Mutations in a nanobody modelled against an Actinoplanes anti-sigma factor antagonist

The starting design was a 126-residue nanobody (VHH) that sat against a largely helical surface of an anti-sigma factor antagonist from Actinoplanes. All structures and effects on binding were evaluated by computation, and none was measured.

Target sequence, possibly one domain of the protein: MDQTALIDVELDRGHLPAALVVRISGELDFGTTPKVLSVIEGEPPAGSSMIVDLSEVGFCDSSALGVLILVQQATETVGGRTFLAGAQRQVSSALRVTSLDQLFVMCADVDAALHEIRTA

Starting nanobody sequence: EVQLLESGGGLVQAGDSLRLSCAASGRTFSIKLTGWFRQAPGKEREFVAAIYPPIDFTYYADSVKGRFTISRDNAKNTVYLQMNSLKPEDTAIYYCAAAVGLTGGLLRSAANMDYWGQGTQVTVSS

Predicted complex (target, then binder):
Amino acid sequence: MDQTALIDVELDRGHLPAALVVRISGELDFGTTPKVLSVIEGEPPAGSSMIVDLSEVGFCDSSALGVLILVQQATETVGGRTFLAGAQRQVSSALRVTSLDQLFVMCADVDAALHEIRTA
Amino acid sequence: EVQLLESGGGLVQAGDSLRLSCAASGRTFSIKLTGWFRQAPGKEREFVAAIYPPIDFTYYADSVKGRFTISRDNAKNTVYLQMNSLKPEDTAIYYCAAAVGLTGGLLRSAANMDYWGQGTQVTVSS
């Protein structure tokens, strides 16, 4: 199995006009973060928020946290908010210890994030 | 309290390099983010570069990407801005700024910064 098979990244645009869901599964680290950046290049569209579904991500290193900052910056630039959905204990702890949780809206799952966007 | 002191500014010619230093003192362990902003005469203060040491993350304004490098020496509580291939449009007062937290997802905004230095002048002649 090659390096790119260690992580899967899917875009889902079908939930709301102003929301892009990025589903990630596997380990998010230095070796796998380039795939995330490639898939989200040019995203999100103007006025759209991003929901990063981390429910299938068990591990996240400093490179992964850096990618999440880049997603937040891209989303902020177009007027949207960045939601992190379903972050597991290791990931949520890494965000909290580094204070990076302050940059994101932390949600239990994608549906919770969609609800937040819908009622904004 | 945190105090920030910039140094290293001056008059140089286009194509030259300069290195700015920002020495932090006081409650420096509370600093989460350090960055550089600049203000040319008659213009608004603009973001240049920032470093977020907890994950060694750096980022830059598009106008300086590839030419400027931000770095940190933890032992000295000092952040550096290495400025290469300087252009006349880089002429400005350069301010060091620091934040003790991250708010609202505004990493490039001056509003995120809690402490400011007095500024150091950089003048690039053609």
């Amino acid at each position: 199995m090659d390096q790119t098979a260690l992580i899967d990244v899917e875009l889902d645009r079908g939930h709301l006009p102003a929301a892009l869901v990025v589903r990630i599964s596997g380990e998010l680290d230095f070796g796998t973060t380039p795939k995330v950046l490639s898939v989200i290049e040019g995203e999100p569209p103007a006025g759209s928020s991003m929901i990063v579904d981390l429910s299938e991500v068990g591990f996240c290193d400093s490179s992964a946290l850096g990618v999440l900052i880049l997603v937040q910056q891209a989303t902020e630039t177009v007027g949207g908010r960045t939601f992190l959905a379903g972050a597991q204990r290791q990931v949520s702890s890494a965000l909290r210890v580094t204070s990076l949780d302050q940059l994101f809206v932390m949600c239990a799952d994608v549906d919770a994030a969609l609800h937040e966007i819908r009622t904004a | 309290e945190v105090q920030l002191l910039e140094s290293g500014g001056g008059l140089v010619q286009a194509g030259d390099s300069l290195r700015l230093s920002c020495a932090a003192s006081g409650r420096t362990f509370s600093i989460k983010l350090t960055g550089w902003f600049r203000q040319a005469p008659g213009k608004e203060r603009e973001f240049v570069a920032a470093i977020y040491p907890p994950i060694d993350f750096t980022y830059y304004a598009d106008s300086v990407k590839g030419r400027f490098t931000i770095s940190r020496d933890n032992a000295k509580n000092t952040v550096y801005l290495q400025m290469n291939s300087l252009k006349p449009e880089d002429t400005a007062i350069y301010y060091c700024a620091a934040a003790v937290g991250l708010t609202g997802g505004l990493l490039r905004s001056a509003a995120n910064m809690d402490y400011w230095g007095q500024g150091t002048q950089v003048t690039v002649s053609s």

Residues are numbered sequentially along each chain, not by an antibody scheme. In the nanobody's CDR2, Tyr52 lay against target Leu100 and hydrogen-bonded to the backbone of target Thr98, on which the nanobody's Pro54 also rested. Binder Ile55 met target Ser62, Leu65, Thr98 and Leu100, while binder Phe57 covered target Gly66, Ile69 and Leu70. In CDR3, Leu102 contacted target Leu100, Gln102 and Leu103, with a backbone hydrogen bond to Gln102. The backbone of binder Gly105 bonded to target Gln72, binder Leu106 leaned on target Glu76, and binder Leu107 lay against target Gln73 and Leu103.

Each variant was made from the best design at that point, called the parent, and compared with it. All mutations were in the nanobody.

Variant 1. Alanine in place of Pro54, in CDR2, was predicted to be advantageous. The proline had rested on target Thr98, whereas the alanine made no consistent contact with the target. Some way off in CDR3, however, the backbones of Gly105 and Leu107 gained hydrogen bonds to target Gln73. Removing the rigid proline ring may have let the nanobody settle differently against the helix bearing that glutamine. This variant became the parent.

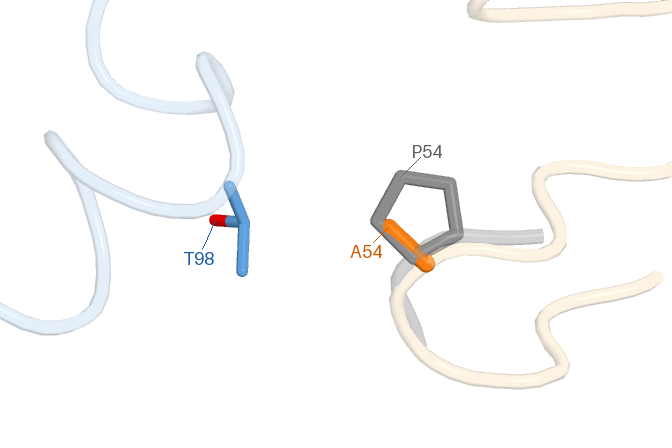
Alanine in place of Pro54 near target Thr98, with the old side chain in gray, the new one in orange and the target's residues in blue. The close-ups each come from a single predicted structure, whose polar contacts are dashed; the text follows the consensus of the predictions, so the two can differ.

Variant 2. With valine in place of Tyr52 in CDR2 and phenylalanine in place of Arg108 in CDR3, computed binding went up. The smaller valine gave up the tyrosine's hydrogen bond to the backbone of target Thr98 and only grazed target Ile69 and Leu100. Arg108 had hydrogen-bonded to target Thr77, while the phenylalanine lay against target Gln73, whose side chain offers a surface that an aromatic ring can cover. The old hydrogen bonds were evidently dispensable in this combination, but the gain could not be assigned to either mutation. Both were carried forward.

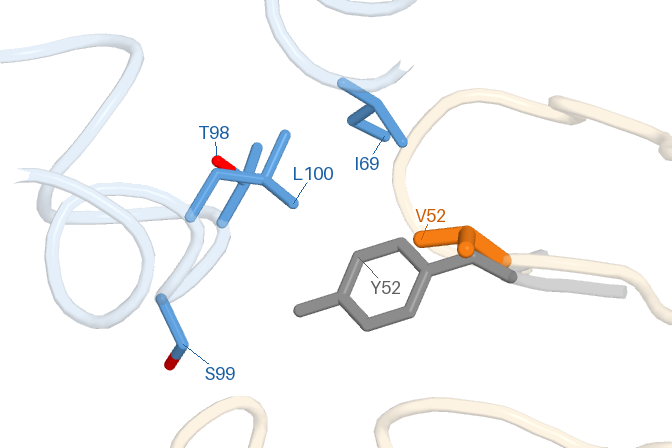
Valine in place of Tyr52, with target Ile69, Thr98, Ser99 and Leu100.

Variant 3. Predicted affinity increased with isoleucine in place of Ala99, at the base of CDR3. Neither residue was in steady contact with the target, so the contacts did not explain the result. A larger, branched side chain might have supported the loop from within the nanobody, although that was conjecture. The isoleucine was retained in the new parent.

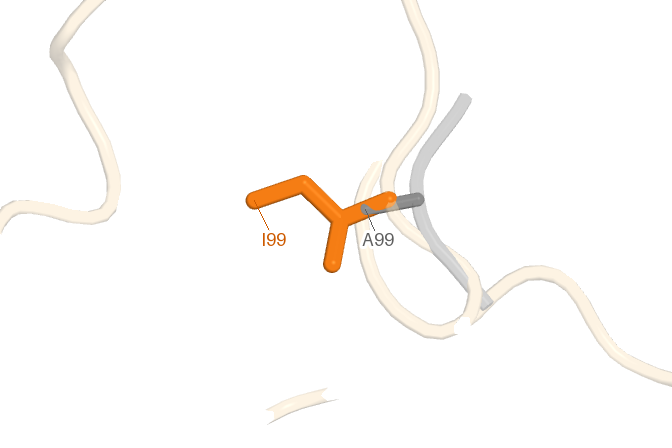
Isoleucine in place of Ala99, with no target residue near enough to be drawn.

Variant 4. Phenylalanine in place of Leu102, together with asparagine in place of Leu107, had a negative predicted effect. The phenylalanine kept the leucine's contacts with target Ser99, Leu100 and Leu103, and added packing and a backbone hydrogen bond with target Gln102. The asparagine touched only target Glu76, abandoning Leu107's backbone bond to target Gln73 and its packing against Gln73 and Leu103. Nearby, binder Gly105 lost its bonds to target Gln72 and Gln73, and binder Leu106 left target Glu76. The pattern suggested that a small polar residue at 107 held this stretch of CDR3 poorly, though the mutations were not tested apart. Neither was kept.

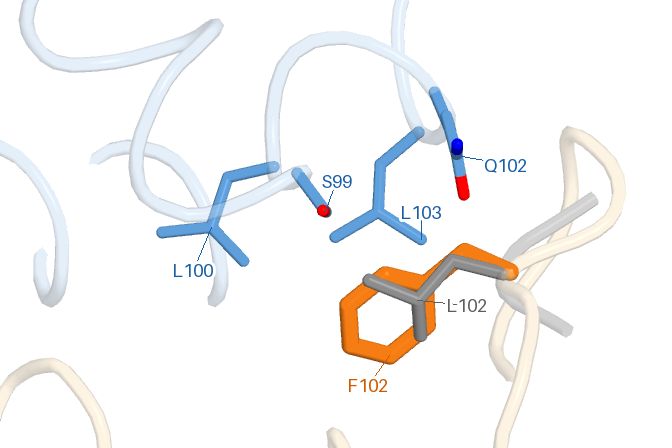
Phenylalanine in place of Leu102, with target Ser99, Leu100, Gln102 and Leu103.

Variant 5. The design carrying tyrosine in place of Gly105 and glutamine in place of Leu107 was expected to be a much weaker binder. The tyrosine reached target Glu76 and Arg81 and hydrogen-bonded to the arginine, but the glycine's backbone bonds to target Gln72 and Gln73 disappeared. The glutamine exchanged the leucine's hold on target Gln73 and Leu103 for contact with Glu76, which binder Leu106 no longer touched. The new polar contacts apparently did not make up for a loop displaced from the target's glutamines. The parent was unchanged.

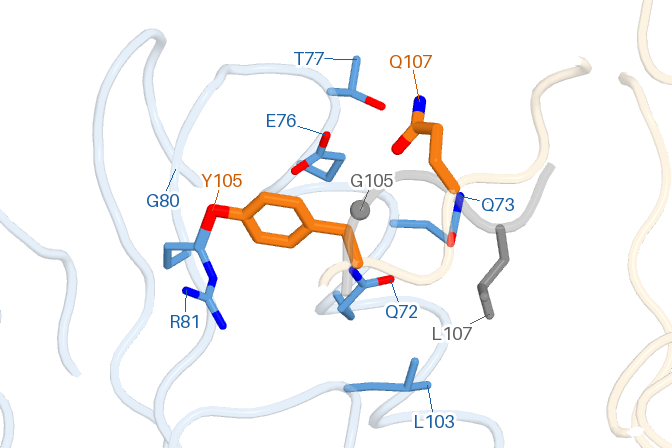
Tyrosine in place of Gly105 and glutamine in place of Leu107, with target residues including Gln72, Gln73, Glu76, Arg81 and Leu103.

Variant 6. Computed binding went down with tyrosine in place of Phe108. Both rings lay against target Gln73, so the contacts offered no explanation. The side chains differ only by a hydroxyl group, which can be costly when it is partly shielded from water and finds no hydrogen-bond partner. Phenylalanine stayed at this CDR3 position.

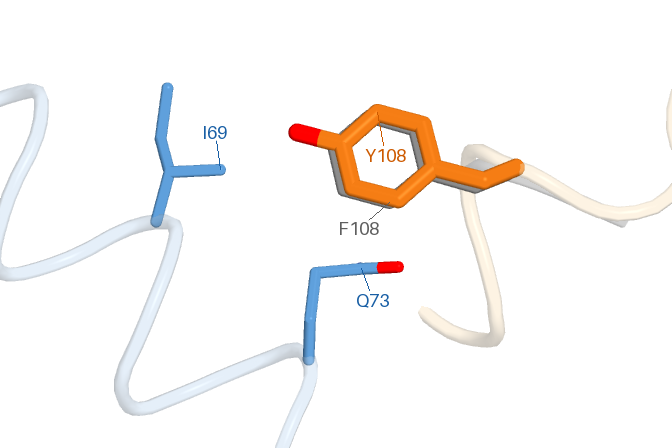
Tyrosine in place of Phe108, with target Ile69 and Gln73.

Variant 7. Serine in place of Thr103 and tyrosine in place of Leu107, both in CDR3, were together predicted to be severely damaging. The threonine had only brushed target Gln102, and the serine made no lasting contact. The tyrosine lay along target Gln73, Glu76 and Thr77, but without the leucine's backbone bond to Gln73 or its contact with target Leu103. The rest of the interface shifted too. Binder Val52, Ile55 and Leu102 gained packing on target Ile69, Thr98 and Gln102, respectively, while binder Lys32, Ile55 and Phe57 lost target Ser99, Ser62 and Ile69. The bulky ring may have unseated the nanobody, although a contribution from the serine could not be excluded. The variant was set aside.

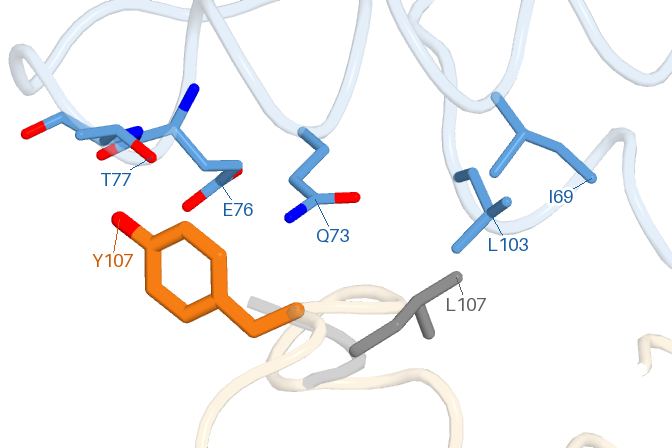
Tyrosine in place of Leu107, with target Ile69, Gln73, Glu76, Thr77 and Leu103.

Variant 8. Histidine in place of Phe57, in CDR2, decreased predicted affinity. The phenylalanine had spanned target Gly66, Ile69 and Leu70, but the histidine reached only Gly66. Binder Tyr59 gained contact with target Ile69 and a hydrogen bond to the backbone of Gly66, without making good the loss. A helical glycine flanked by aliphatic residues leaves a shallow nonpolar patch, which probably suited the phenyl ring better than the smaller, polar imidazole. The parent kept Phe57.

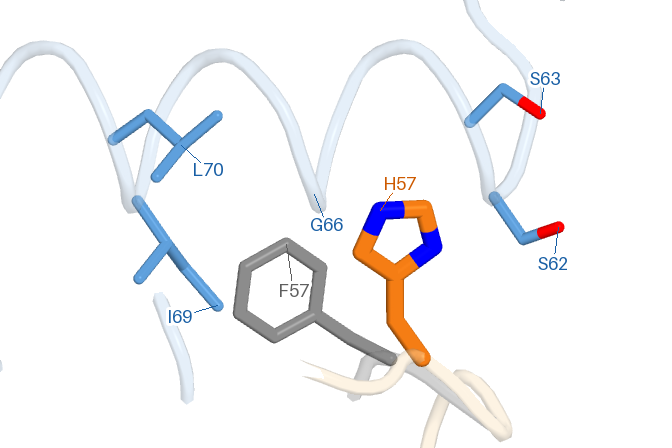
Histidine in place of Phe57, with target Ser62, Ser63, Gly66, Ile69 and Leu70.

Variant 9. The predicted effect of valine in place of Gly105 was negative. The backbone at this CDR3 position still bonded to target Gln73, but no longer to target Gln72. Glycine allows close approaches and backbone angles that are difficult for residues with side chains, which could account for both this result and the lost bonds with tyrosine in variant 5. The glycine was retained.

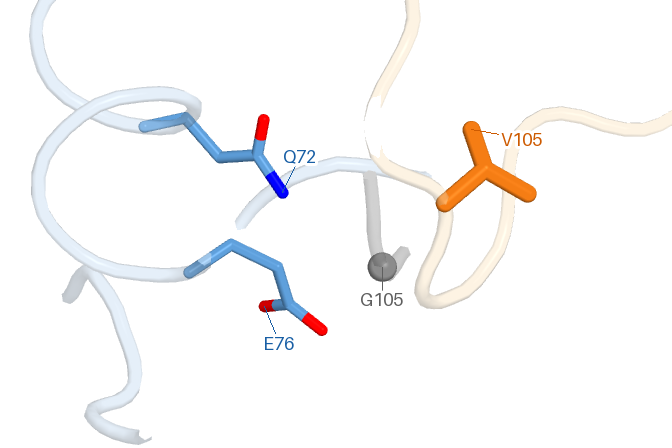
Valine in place of Gly105, with target Gln72 and Glu76.

Variant 10. With arginine in place of both Thr103 and Gly104, the nanobody was expected to be a stronger binder. Arg103 stayed at the margin of the interface, skimming target Gln102 and Leu103, much as the threonine had skimmed Gln102. Gly104 had been in only slight contact with target Gln72, Gln102 and Leu103. Arg104 formed a backbone-to-backbone hydrogen bond with Gln102 and lay against target Leu103 and the strand residue Val105, a nonpolar surface compatible with the aliphatic stem of arginine. The visible gains were thus at position 104, but neither mutation was made alone. The pair was carried forward.

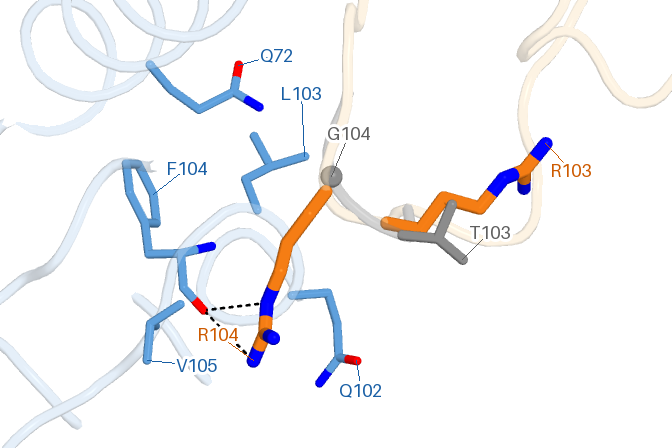
Arginine in place of Gly104 and Thr103, with target Gln72, Gln102, Leu103, Phe104 and Val105.

Variant 11. Computed binding went down sharply with arginine in place of Ile55 and lysine in place of Phe57. In the parent, the isoleucine lay against target Ser62, Leu65 and Leu100, and the phenylalanine against target Gly66, Ile69 and Leu70. The variant could not be placed reliably on the target, so its contacts were unknown. Burying charged groups against this mostly hydrophobic surface would be costly, and that was a likely cause. Both mutations were discarded.

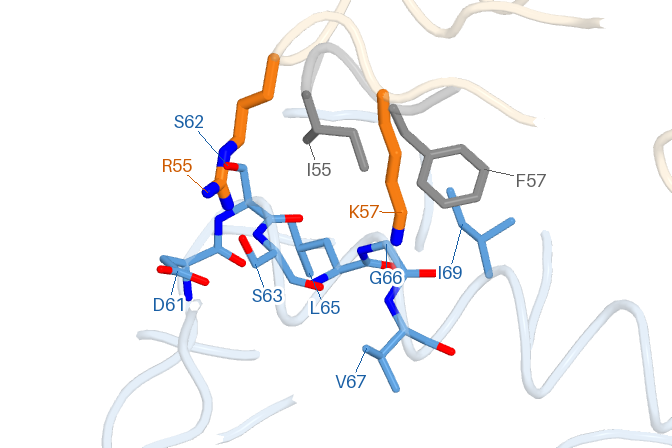
Arginine in place of Ile55 and lysine in place of Phe57, laid onto the parent's pose near target residues including Ser62, Leu65, Gly66 and Ile69.

Variant 12. Glutamate in place of Gly101 was predicted to be tolerated, with essentially no change in binding. Neither residue engaged the target consistently, although the neighbouring binder Leu102 did. This CDR3 position seemed to have room for a charged side chain but nothing to gain from one, and the parent was kept.

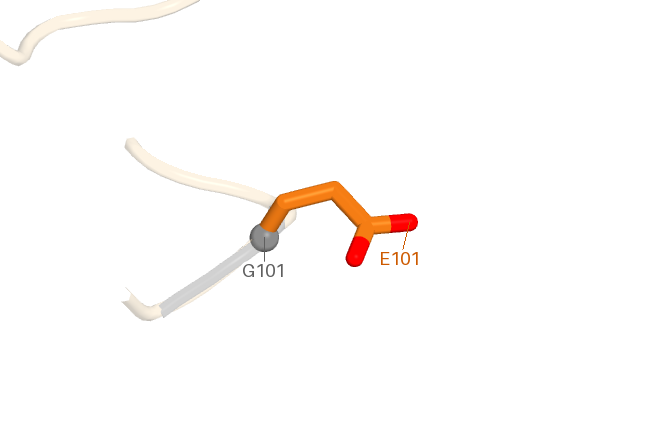
Glutamate in place of Gly101, with no target residue close enough to appear.

Variant 13. Predicted affinity was about the same with proline in place of Leu106. The proline rested on target Glu76, as the leucine had. This CDR3 contact apparently required neither the full leucine side chain nor the backbone NH that proline lacks. The mutation was not adopted.

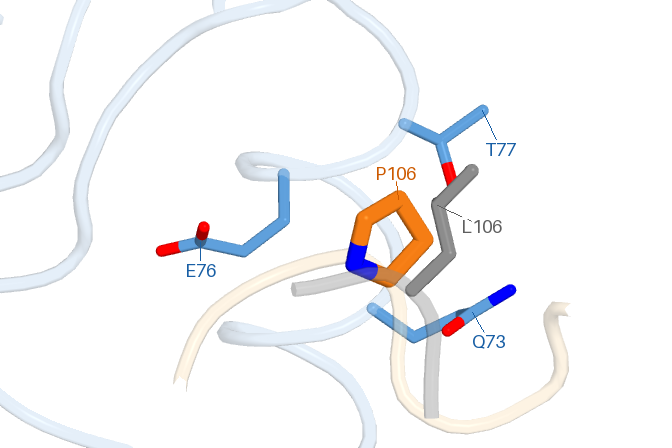
Proline in place of Leu106, with target Gln73, Glu76 and Thr77.

Variant 14. Proline in place of Arg104 left computed binding roughly level. The backbone hydrogen bond with target Gln102 and the packing against target Leu103 and Val105 gave way to glancing contacts with target Gln72, Glu76, Gln102 and Leu103. The arginine's contacts were therefore not essential, which cautioned against crediting them with the gain in variant 10. Proline may have compensated by stiffening the loop. Arg104 remained in the parent.

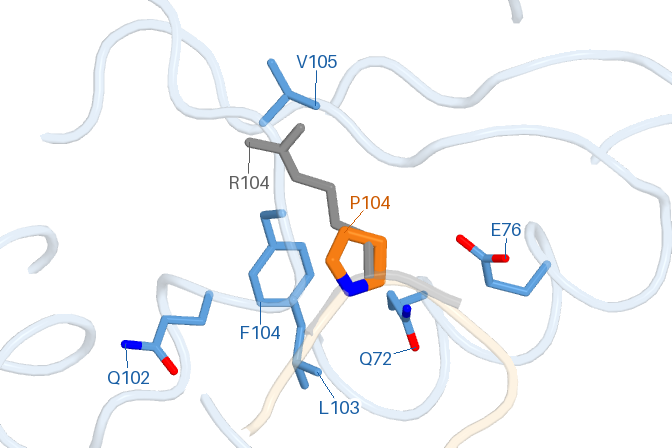
Proline in place of Arg104, with target Gln72, Glu76, Gln102, Leu103, Phe104 and Val105.

Variant 15. Proline in place of Arg103 was predicted to be damaging. The arginine had made only light contact with target Gln102 and Leu103, whereas the proline pressed against target Ser99. The adjacent binder Leu102 lost its seat on target Ser99, Leu100 and Leu103 and moved to Gln102, and binder Ile55 gained contact with target Thr98. Proline restricts the conformation of the residue before it, and here it probably turned Leu102 away from the target's leucines. The variant was not taken further.

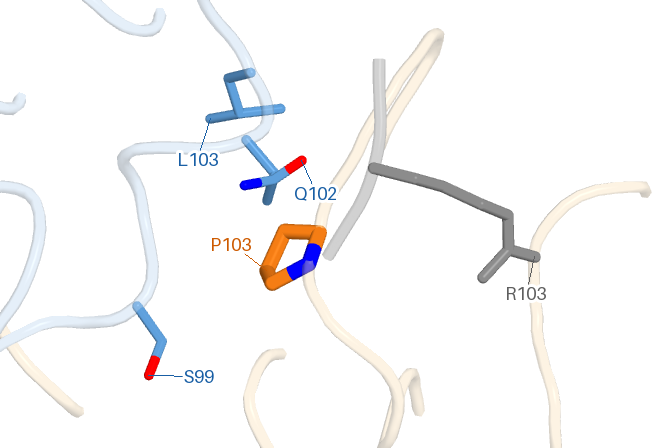
Proline in place of Arg103, with target Ser99, Gln102 and Leu103.

Variant 16. Aspartate in place of Val52, combined with glycine in place of Phe108, had a strongly negative predicted effect. The valine had sat at the edge of target Ile69 and Leu100, and the phenylalanine had covered target Gln73. No dependable binding arrangement emerged for the variant. A carboxylate beside hydrophobic residues and the removal of the ring were each plausible causes, and they could not be separated. The parent stood.

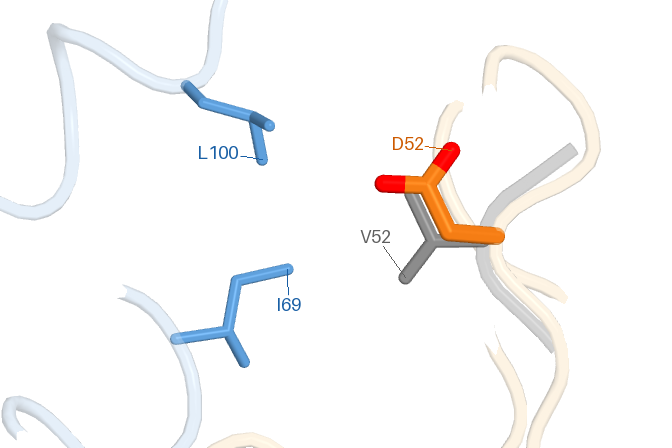
Aspartate in place of Val52, superimposed on the parent's pose, with target Ile69 and Leu100.

Variant 17. Glutamate in place of both Gly101 and Ala111 was predicted to be neutral. Neither CDR3 position had a persistent target contact before or after mutation. In line with variant 12, negative charge at these sites away from the contact surface appeared to matter little. Neither mutation was carried forward.

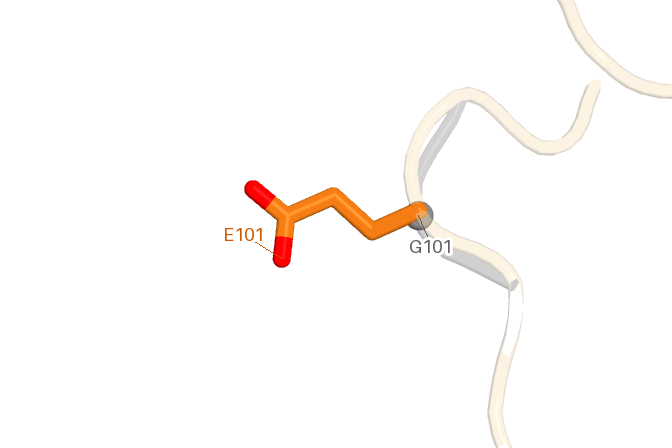
Glutamate in place of Gly101, with no target residue within drawing distance.

The best design overall was variant 10, which carried Val52, Ala54, Ile99, Arg103, Arg104 and Phe108. It was expected to be a much stronger binder than the starting design, and its interface was modelled with confidence. In that model, binder Lys32 in CDR1 touched target Ser99, binder Tyr59 touched target Leu70, and binder Ala54 lay against target Thr98, the contact it had lacked in variant 1.

Final nanobody sequence: EVQLLESGGGLVQAGDSLRLSCAASGRTFSIKLTGWFRQAPGKEREFVAAIVPAIDFTYYADSVKGRFTISRDNAKNTVYLQMNSLKPEDTAIYYCAAIVGLRRGLLFSAANMDYWGQGTQVTVSS

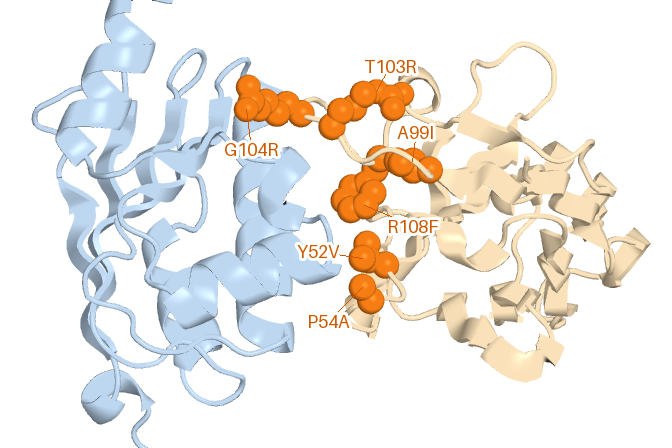
The whole final complex, with the target in pale blue, the nanobody in pale orange and the side chains that differ from the start as orange spheres.

Taken together, the predictions favored hydrophobic side chains over the target's patch of Leu65, Gly66, Ile69, Leu70, Leu100 and Leu103. In CDR2 this meant isoleucine at 55 and phenylalanine at 57, with the smaller valine at 52 and alanine at 54 alongside. In CDR3 it meant leucine at 102, seated on target Leu100 and Leu103, and leucine at 107, reaching target Leu103 while its backbone bonded to target Gln73. Glycine was preferred at 105, where the backbone bonded to target Gln72, and phenylalanine was preferred to tyrosine at 108. Isoleucine at 99 and the arginine pair at 103 and 104 were also favored, for less certain reasons, while binder positions 101, 104, 106 and 111 accepted the alternatives tried in the later parent.

The predictions argued against histidine at binder position 57, proline at 103 and added bulk at 105. They also disfavored charged residues in CDR2 at 52, 55 and 57, and polar or bulky replacements for Leu107, although those were tested only in pairs of mutations. What the target appeared to reward was nonpolar cover for its hydrophobic patch and a CDR3 backbone lying close enough to hydrogen-bond with its Gln72 and Gln73.